Reading a nanobody interface with SufE, swap by swap

The target is the cysteine desulfuration protein SufE from Crateriforma, a member of a family of sulfur carriers.

Target sequence: MIDEIVQDIEDCDDPREQFELLIELGDQAESLDDKWKIENFRVQGCTSNVWLVALPDDSSPSGLKFLADSDAHLVRGLVTLVLYLVKDKTAAEIAEYDFESKFDQLGLARHLSSARSNGLKSMADRVRQLSQMPAE

The site spans a helical turn (Asp34, Lys35, Trp36), the stretch from Ile38 to Val43, a strand from Leu52 to Pro56, and a C-terminal helix and tail (Arg126, Leu130, Met133 onward). The binder is a nanobody, numbered sequentially rather than by an antibody scheme.

Starting binder: QVQLQESGGGLVQAGGSLRLSCAASGSISSIKVMGWYRQAPGKQRELVAAIPTYGGTNYANSVKGRFTISRDNAANTVYLQMNSLKPEDTAVYYCNVAIAGGVFYAYEYWGQGTQVTVSS

Computed backbone of the complex, before any changes:
Amino acid sequence: MIDEIVQDIEDCDDPREQFELLIELGDQAESLDDKWKIENFRVQGCTSNVWLVALPDDSSPSGLKFLADSDAHLVRGLVTLVLYLVKDKTAAEIAEYDFESKFDQLGLARHLSSARSNGLKSMADRVRQLSQMPAE
Amino acid sequence: QVQLQESGGGLVQAGGSLRLSCAASGSISSIKVMGWYRQAPGKQRELVAAIPTYGGTNYANSVKGRFTISRDNAANTVYLQMNSLKPEDTAVYYCNVAIAGGVFYAYEYWGQGTQVTVSS
């Protein structure tokens, strides 16, 4: 289950094993329909393709449902982790969430290349930006 | 805000053809992608084909080479030409439109569905 994989990522000290767990996390995520994989929804600042969409969802604490995918296995795991970290948060909680501290706690800043760390930051910043937009 | 009107379903023999159409009206200036989903009884809805305003079309593997999606931008109408139909294509087909509501924020609209039945 996704919860167990995230717990294993949190408990893991070995970078190679952590990357395998992130790939497994991405493999458990639902596929994003190809209709969303267009430039309008592509996250800038990532060396791999990453797509992220926010849709209204009144059942969610944030009022949003986030959908995401990537064409690189590790990056698909990273974006899935970002979405997992915010899944139970309100929009205000997402806006204040300290992603950087959480990524440091997980060891991701040490284990990821600069390019992948910058991409992870771009994904987190986009989720924060989307949570601050007024619902129409 | 967006109204979708589907047509073109029906009963057809295996190997035959049908053409579905879906006209979008209302607040249509921000349409980013139009497409077709289908749902057979007891199965989950699946994407069949999509055509973005800019960029390339997408097809489910099960329909590649048999179905063609196209779009009339002036009429805001999407078409699905379905050739070489098989009984496993039997489903309700739904028009779907995605509209940009801002940076990365989107809305989806769904038609009411049109039945396609392919007999042996």
């Amino acid at each position: 289950m996704i919860d167990e994989i995230v717990q294993d990522i949190e408990d893991c000290d070995d970078p190679r094993e952590q990357f395998e767990l992130l790939i497994e996390l991405g493999d458990q995520a639902e596929s994003l329909d190809d209709k969303w994989k267009i430039e309008n929804f592509r996250v800038q600042g990532c060396t791999s393709n990453v797509w992220l969409v926010a849709l209204p969802d009144d059942s969610s604490p944030s009022g949003l449902k986030f959908l995401a995918d990537s064409d690189a296995h590790l990056v698909r795991g990273l974006v899935t982790l970002v979405l997992y970290l915010v899944k139970d948060k309100t929009a205000a909680e997402i806006a204040e969430y300290d992603f950087e501290s959480k990524f440091d706690q997980l060891g991701l800043a040490r284990h990821l290349s600069s390019a992948r760390s910058n991409g992870l930051k771009s994904m987190a910043d986009r989720v924060r930006q989307l949570s601050q937009m007024p619902a129409e | 805000q967006v109204q979708l009107q589907e047509s073109g379903g029906g009963l057809v023999q295996a190997g035959g053809s049908l053409r579905l159409s879906c006209a979008a009206s209302g607040s249509i200036s921000s349409i980013k992608v139009m497409g077709w989903y289908r749902q057979a009884p007891g199965k989950q809805r699946e994407l069949v084909a999509a055509i973005p305003t800019y960029g390339g079309t997408n097809y489910a593997n099960s329909v590649k080479g048999r179905f063609t999606i196209s779009r009339d931008n002036a009429a805001n109408t999407v078409y699905l030409q379905m050739n070489s139909l098989k009984p496993e294509d039997t489903a309700v087909y739904y028009c779907n439109v995605a509209i940009a509501g801002g940076v990365f924020y989107a809305y989806e609209y769904w038609g009411q569905g049109t039945q396609v039945t392919v007999s042996s």

All structures and binding effects here are predicted from computer models, not measured. Each mutant is compared with the working design, the best so far. Swapped residues always belong to the binder, and the residues they touch to the target.

1. How do Val33→Ala, Asn96→Arg, Phe104→Leu and Ala106→Tyr alter the interaction? Val33 and Asn96 meet Lys35. Phe104 lies against Phe41, Arg126 and Leu130, Ala106 against Trp36 and Phe41, and both make backbone hydrogen bonds with Ala54. Result: The predicted interaction is greatly diminished. No reliable pose emerges, though arginine beside Lys35 and a bulky ring at 106 are plausible liabilities.

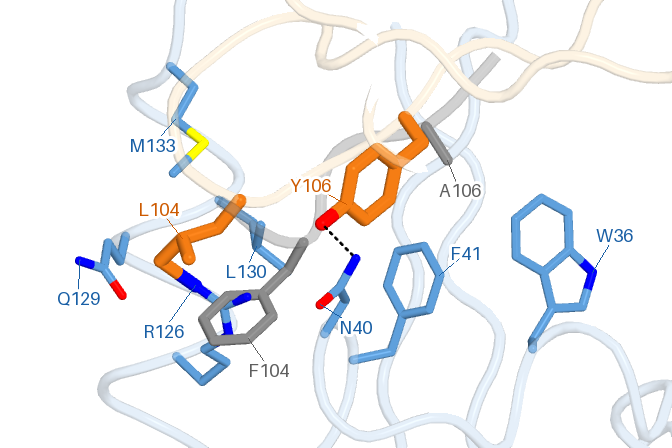
Phe104→Leu and Ala106→Tyr near target Trp36, Phe41 and Leu130, with old side chains gray, new ones orange and target residues blue. The close-ups each come from a single predicted structure, whose polar contacts are dashed; the discussion ignores those that don't recur across predictions.

2. Do Lys32→Arg, Gly101→Gln, Phe104→Leu and Tyr105→Asp hurt binding? Lys32 touches Asn40, Gly101 has no stable partner, Phe104 sits as before, and Tyr105 covers Ala54, Pro56, Leu64 and Met133. Result: Yes, predicted binding suffers badly. The mutant cannot be placed confidently. Losing the Phe104 ring or charging a nonpolar patch could be responsible.

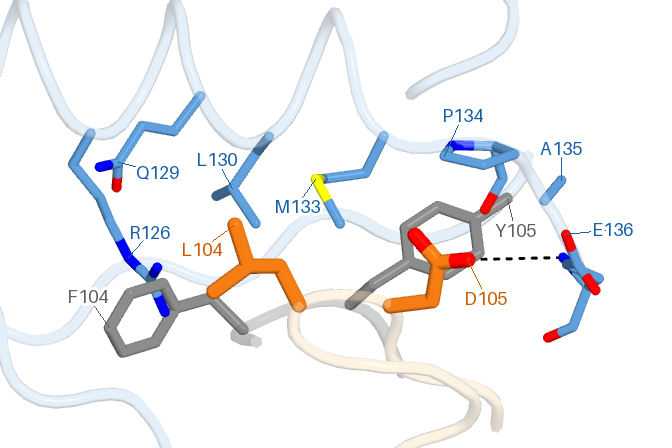
Phe104→Leu and Tyr105→Asp near target Arg126, Leu130 and Met133.

3. True or false: with Tyr105→Leu alone, replacing the ring over Ala54, Pro56, Leu64 and Met133, the binder no longer binds as well. Result: False; it is predicted to bind better, and becomes the working design. Leu105 keeps only Ala54, while the binder's Phe104 now also reaches Arg42, Val43 and Leu52. A smaller hydrophobic neighbour may let that ring settle deeper.

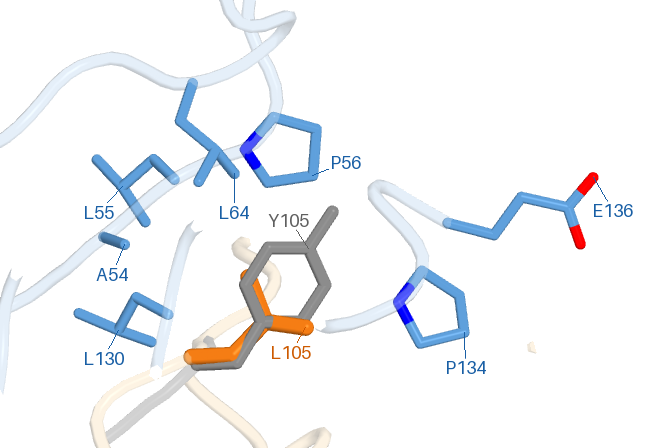
Tyr105→Leu beside target Ala54, Pro56 and Leu64.

4. What is the binding outcome of Asn58→Leu, Gly101→Ala, Phe104→Val and Tyr107→Leu? Asn58 touches Asp34, Gly101 is free, Phe104 fills its pocket, and Tyr107 rests on Pro56 and Glu136, hydrogen-bonding to the latter's backbone. Result: Severely impaired binding is predicted. Leu58 keeps Asp34 and Leu107 keeps Pro56, but Val104 loses both the pocket and the Ala54 pairing. Valine is probably too short to anchor the loop.

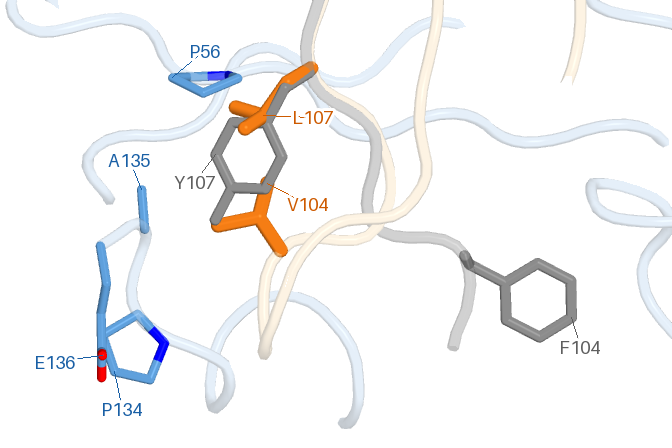
Phe104→Val and Tyr107→Leu near target Pro56 and Glu136, with the old binder laid onto the new pose.

5. Is a mutant with Ala50→Gln, Val103→Ser, Ala106→Asp and Tyr107→Leu an improvement or a regression? Ala50 meets Lys35, Val103 grazes Leu130 and Met133, Ala106 touches Trp36 and Phe41, and Tyr107 lies on Pro56 and Glu136. Result: A large predicted regression, with no trustworthy pose. Burying aspartate against aromatic rings is one possible cost.

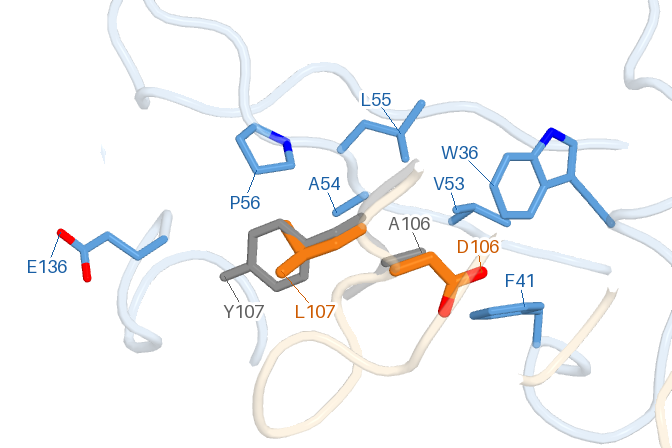
Ala106→Asp and Tyr107→Leu near target Trp36, Phe41 and Pro56, with the mutant laid onto the earlier pose.

6. Do Ser30→Asn and Val103→Pro reduce the binder's hold? Ser30 has no lasting contact, and Val103 only brushes Leu130 and Met133. Result: No, the predicted hold becomes firmer, and both swaps join the working design. The contacts are unchanged and do not explain the gain. Proline may stiffen the CDR3 loop, but neither swap is tested alone.

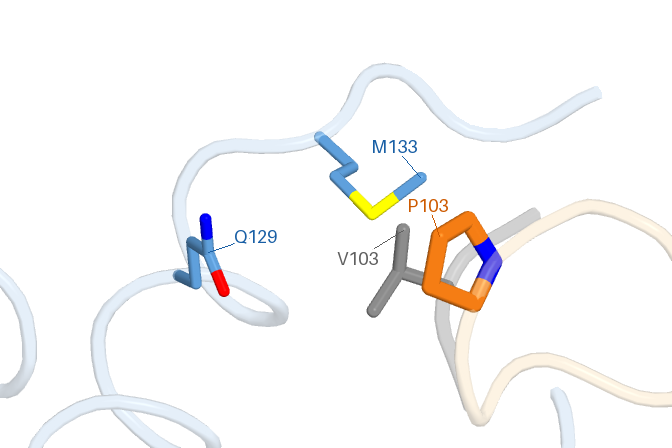
Val103→Pro near target Gln129 and Met133.

7. How do Val33→Ile, Gly102→Arg, Phe104→Tyr and Ala106→Val change the interaction? Val33 touches Lys35, Gly102 skims Asn40, Phe104 occupies its pocket, and Ala106 meets Trp36 and Phe41. Result: The modelled interaction is much diminished. Ile33 and Val106 gain neighbours, and Arg102 reaches Met133. Tyr104 hydrogen-bonds to Arg126 but loses Arg42, Val43 and Leu52, suggesting that added bulk at 104 or 106 keeps the ring from seating fully.

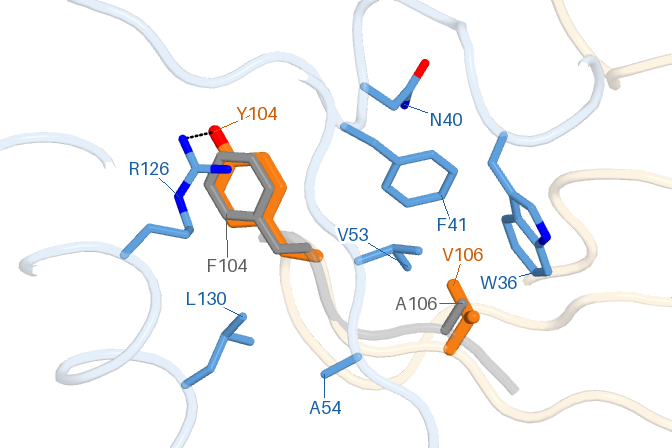
Phe104→Tyr and Ala106→Val among target Trp36, Phe41 and Arg126.

8. Do Asn96→Met, Gly102→Tyr, Leu105→Val and Glu108→Asp hurt binding? Asn96 hydrogen-bonds to Lys35, Gly102 skims Asn40, Leu105 touches Ala54, and Glu108 lies on Trp36 and forms a salt bridge with Lys35. Result: Yes, heavily, by prediction. Tyr102 finds no partner, Val105 shifts to Pro56, and Asp108 keeps the bridge. Lys35, however, loses its hydrogen bonds from binder positions 96 and 37, probably leaving its charge poorly satisfied.

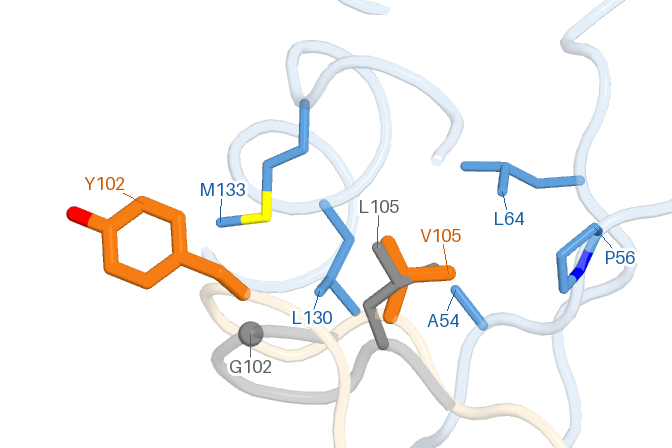
Leu105→Val and Gly102→Tyr near target Ala54, Pro56 and Met133.

9. True or false: with Lys32→Ser, Phe104→Leu, Tyr107→Ser and Glu108→Pro, the binder no longer binds as well. The old residues engage Asn40, the Phe41 pocket, Pro56 and Lys35, respectively. Result: True, it is expected to bind far less well. No convincing pose is found, plausibly because the ring and the salt bridge go together.

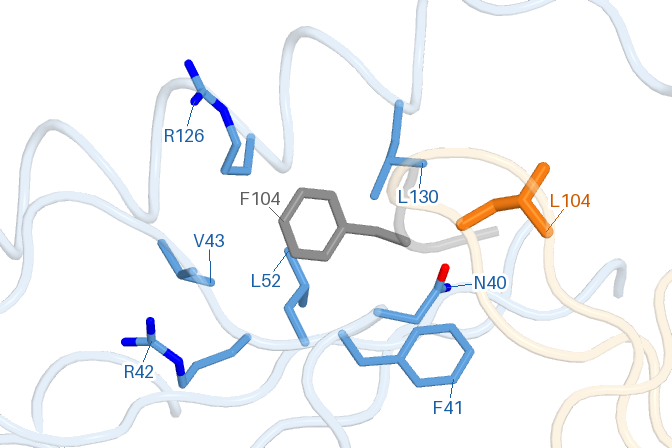
Phe104→Leu near target Phe41, Val43 and Leu52, with the mutant laid onto the earlier pose.

10. How does binding fare with Pro103→Arg, Phe104→Ile, Leu105→Ser and Tyr107→Ala? Pro103 grazes Leu130 and Met133, Phe104 fills the pocket, Leu105 meets Ala54, and Tyr107 covers Pro56. Result: Predicted binding is badly impaired. Ile104 leaves the pocket for Glu136 and loses the Ala54 pairing, while the other new residues make only glancing contacts. The loop seems to have slipped without its large hydrophobic side chains.

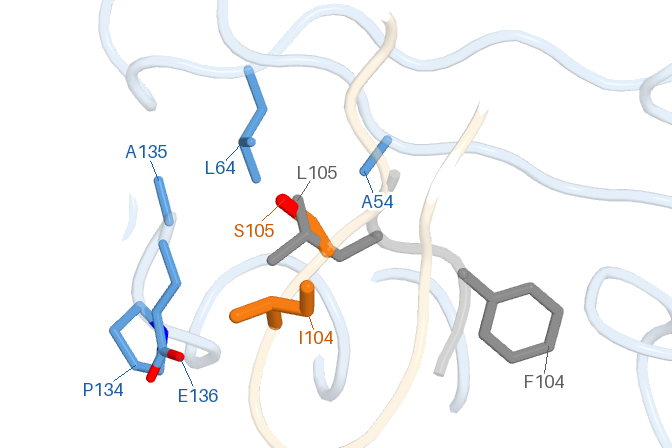
Phe104→Ile and Leu105→Ser near target Ala54 and Glu136, with the old binder laid onto the new pose.

11. Are Asn58→Ser and Gly102→Arg an improvement or a regression? Asn58 rests on Asp34, and Gly102 hardly reaches Asn40. Result: Neither; the mutant is predicted to perform on par and is not kept. Ser58 brushes Asp34 and Lys35, and Arg102 lies on Met133. These peripheral changes either matter little or cancel.

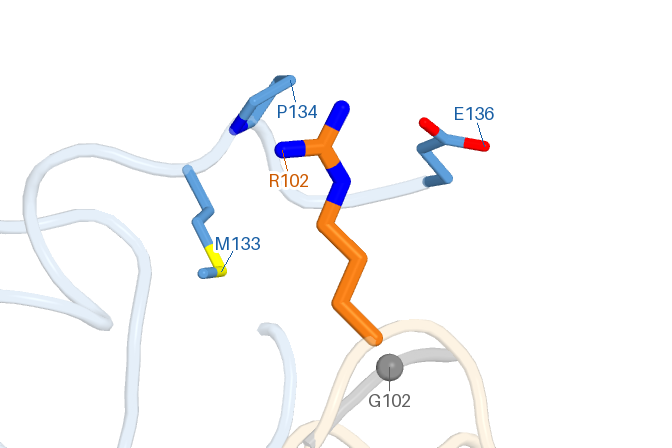
Gly102→Arg beside target Met133 and Pro134.

12. Do Gly101→Ala, Gly102→Pro, Leu105→Phe and Glu108→Asp loosen the hold? The glycines touch almost nothing, Leu105 meets Ala54, and Glu108 engages Lys35 and Trp36. Result: Yes, the predicted hold is sharply reduced, and the pose is uncertain. A second consecutive proline may distort the loop, or a ring at 105 may crowd it.

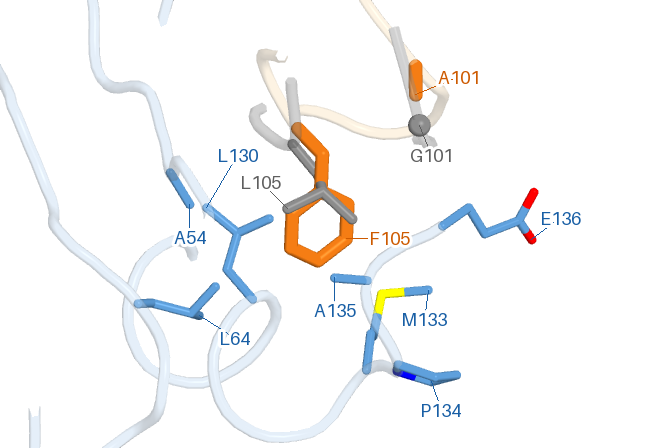
Leu105→Phe and Gly101→Ala near target Ala54, Leu64 and Met133.

13. What do Asn58→Asp and Asn96→His do to the interaction? Asn58 lies against Asp34, and Asn96 hydrogen-bonds to Lys35. Result: The computed interaction is strongly diminished. His96 keeps the bond, but Asp58 sits close to the negative Asp33 and Asp34, and binder Tyr37 and Leu47 stop packing against Asp33. Repulsion is a likely cause, although histidine's bulk may contribute.

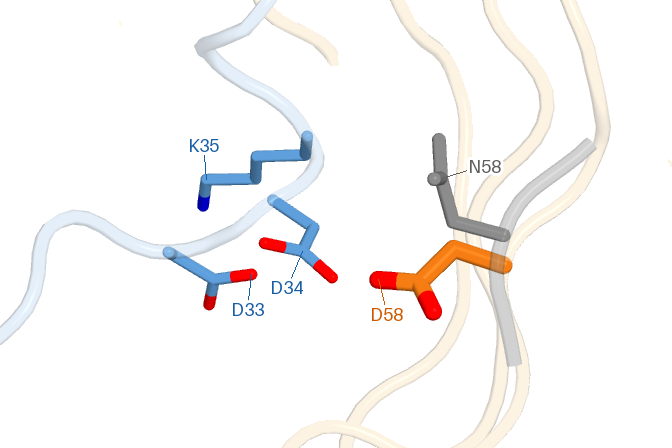
Asn58→Asp beside target Asp33, Asp34 and Lys35.

14. Do Asn58→Ser, Gly101→Leu, Gly102→Arg and Tyr107→Arg hurt binding? Asn58 touches Asp34, the glycines offer little contact, and Tyr107 covers Pro56. Result: No, they are predicted to help, and all four enter the working design. Arg102 lies on Met133 and hydrogen-bonds to the Pro134 backbone, and the binder's Leu105 gains Ala135. Ser58, Leu101 and Arg107 touch only lightly. Since Ser58 with Arg102 was neutral in mutant 11, the swaps at 101 or 107 probably help the loop engage the target's tail.

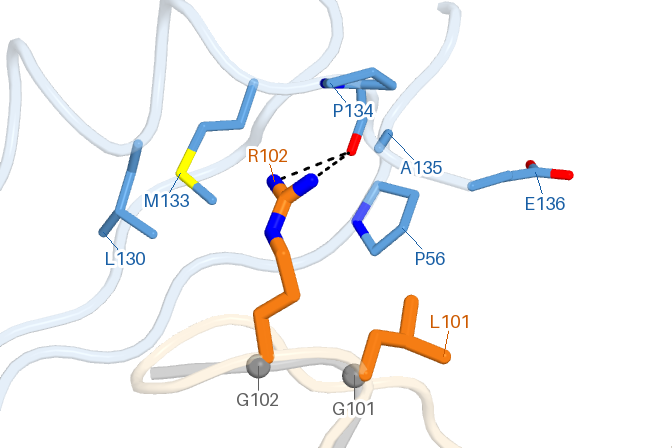
Gly102→Arg and Gly101→Leu near target Pro56, Met133, Pro134 and Ala135.

15. True or false: with Ser58→Tyr, replacing a residue that just brushes Asp34 and Lys35, the binder no longer binds as well. Result: False; it is predicted to bind about as well, and Ser58 stays. Tyr58 packs against Asp34, but extra contact at this edge apparently adds little.

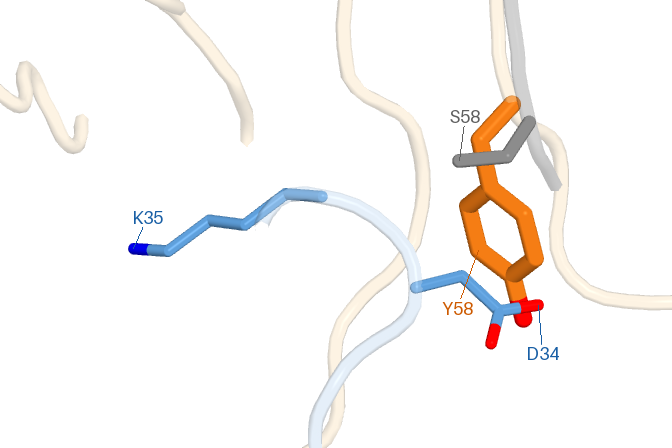
Ser58→Tyr beside target Asp34 and Lys35.

16. What is the outcome of Arg107→Leu, where arginine grazes Leu55 and Pro56? Result: Predicted binding is essentially unchanged, and Arg107 stays. Leu107 rests on Pro56, and the binder's Arg102 adds a hydrogen bond to the Leu130 backbone. A positive charge at 107 seems unnecessary.

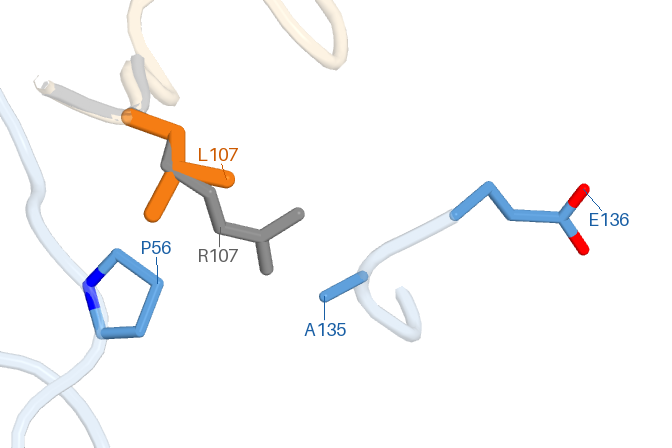
Arg107→Leu near target Pro56, Ala135 and Glu136.

17. Are Ala106→Glu and Arg107→Tyr an improvement or a regression? Ala106 nestles against Trp36 and Phe41 while pairing with Ala54, and Arg107 skims Leu55 and Pro56. Result: A steep regression is predicted. Glu106 keeps its partners and adds Val53, but binder Phe104 loses Phe41 and Arg42, and binder Lys32 loses Asn40. Tyr107 returns to Pro56, as in earlier working designs, so the large, charged glutamate is the likelier culprit.

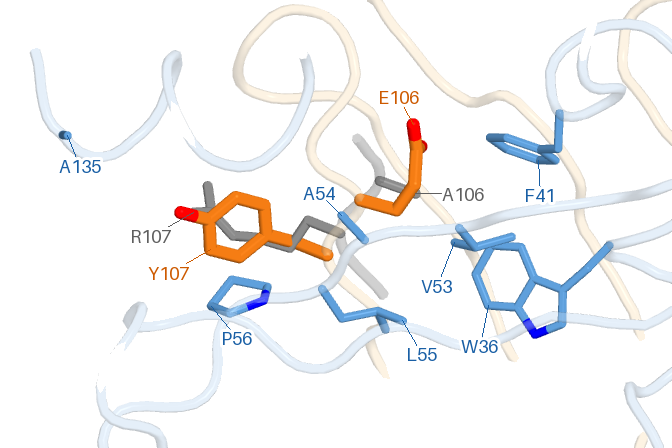
Ala106→Glu and Arg107→Tyr among target Trp36, Phe41, Val53 and Pro56.

18. Do Asn96→Gln and Leu105→Asp reduce the hold? Asn96 hydrogen-bonds to Lys35, and Leu105 covers Ala54, Pro56 and Ala135. Result: Yes, the predicted hold is much weaker. Gln96 preserves the bond, while Asp105 only brushes Ala54 and Leu130. Lost hydrophobic packing is a likely reason, though the longer glutamine may also cost something.

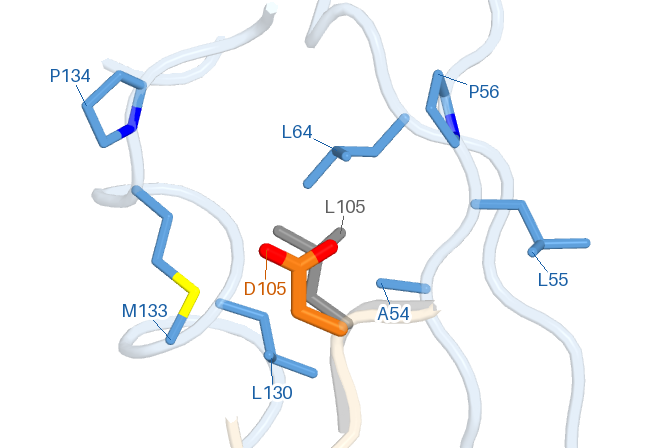
Leu105→Asp near target Ala54, Pro56 and Leu130.

The best design overall is mutant 14, which carries Ser30→Asn, Asn58→Ser, Gly101→Leu, Gly102→Arg, Val103→Pro, Tyr105→Leu and Tyr107→Arg. It is predicted to bind far better than the start, with a confidently modelled interface.

Final binder: QVQLQESGGGLVQAGGSLRLSCAASGSISNIKVMGWYRQAPGKQRELVAAIPTYGGTSYANSVKGRFTISRDNAANTVYLQMNSLKPEDTAVYYCNVAIALRPFLAREYWGQGTQVTVSS

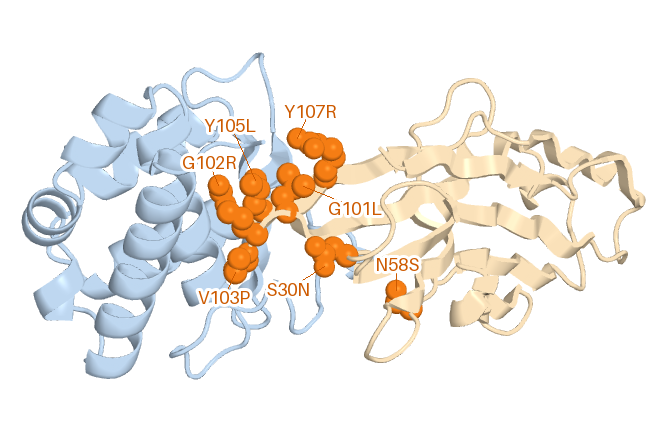
The final complex, with the target pale blue, the binder pale orange and side chains that differ from the start as orange spheres.

The predictions favor a CDR3 that pairs its backbone with target Ala54 through positions 104 and 106. They favor phenylalanine at 104, in the pocket lined by target Phe41, Val43, Leu52 and Leu130, leucine at 105, and a small alanine at 106 against target Trp36 and Phe41. Target Lys35 is best met by the binder's polar trio of Tyr37, Asn96 and Glu108. Every mutant altering 96, 104, 106 or 108 is predicted to fare far worse, though always with other swaps present.

The edges are more forgiving. Position 58 accepts neutral polar side chains, 107 accepts arginine or leucine, and Leu101, Arg102 and Pro103 suit the loop beside the target's tail in combination. The models argue against acids at 58, 105 or 106, extra bulk at 106, and any swap that gains contacts while unseating Phe104.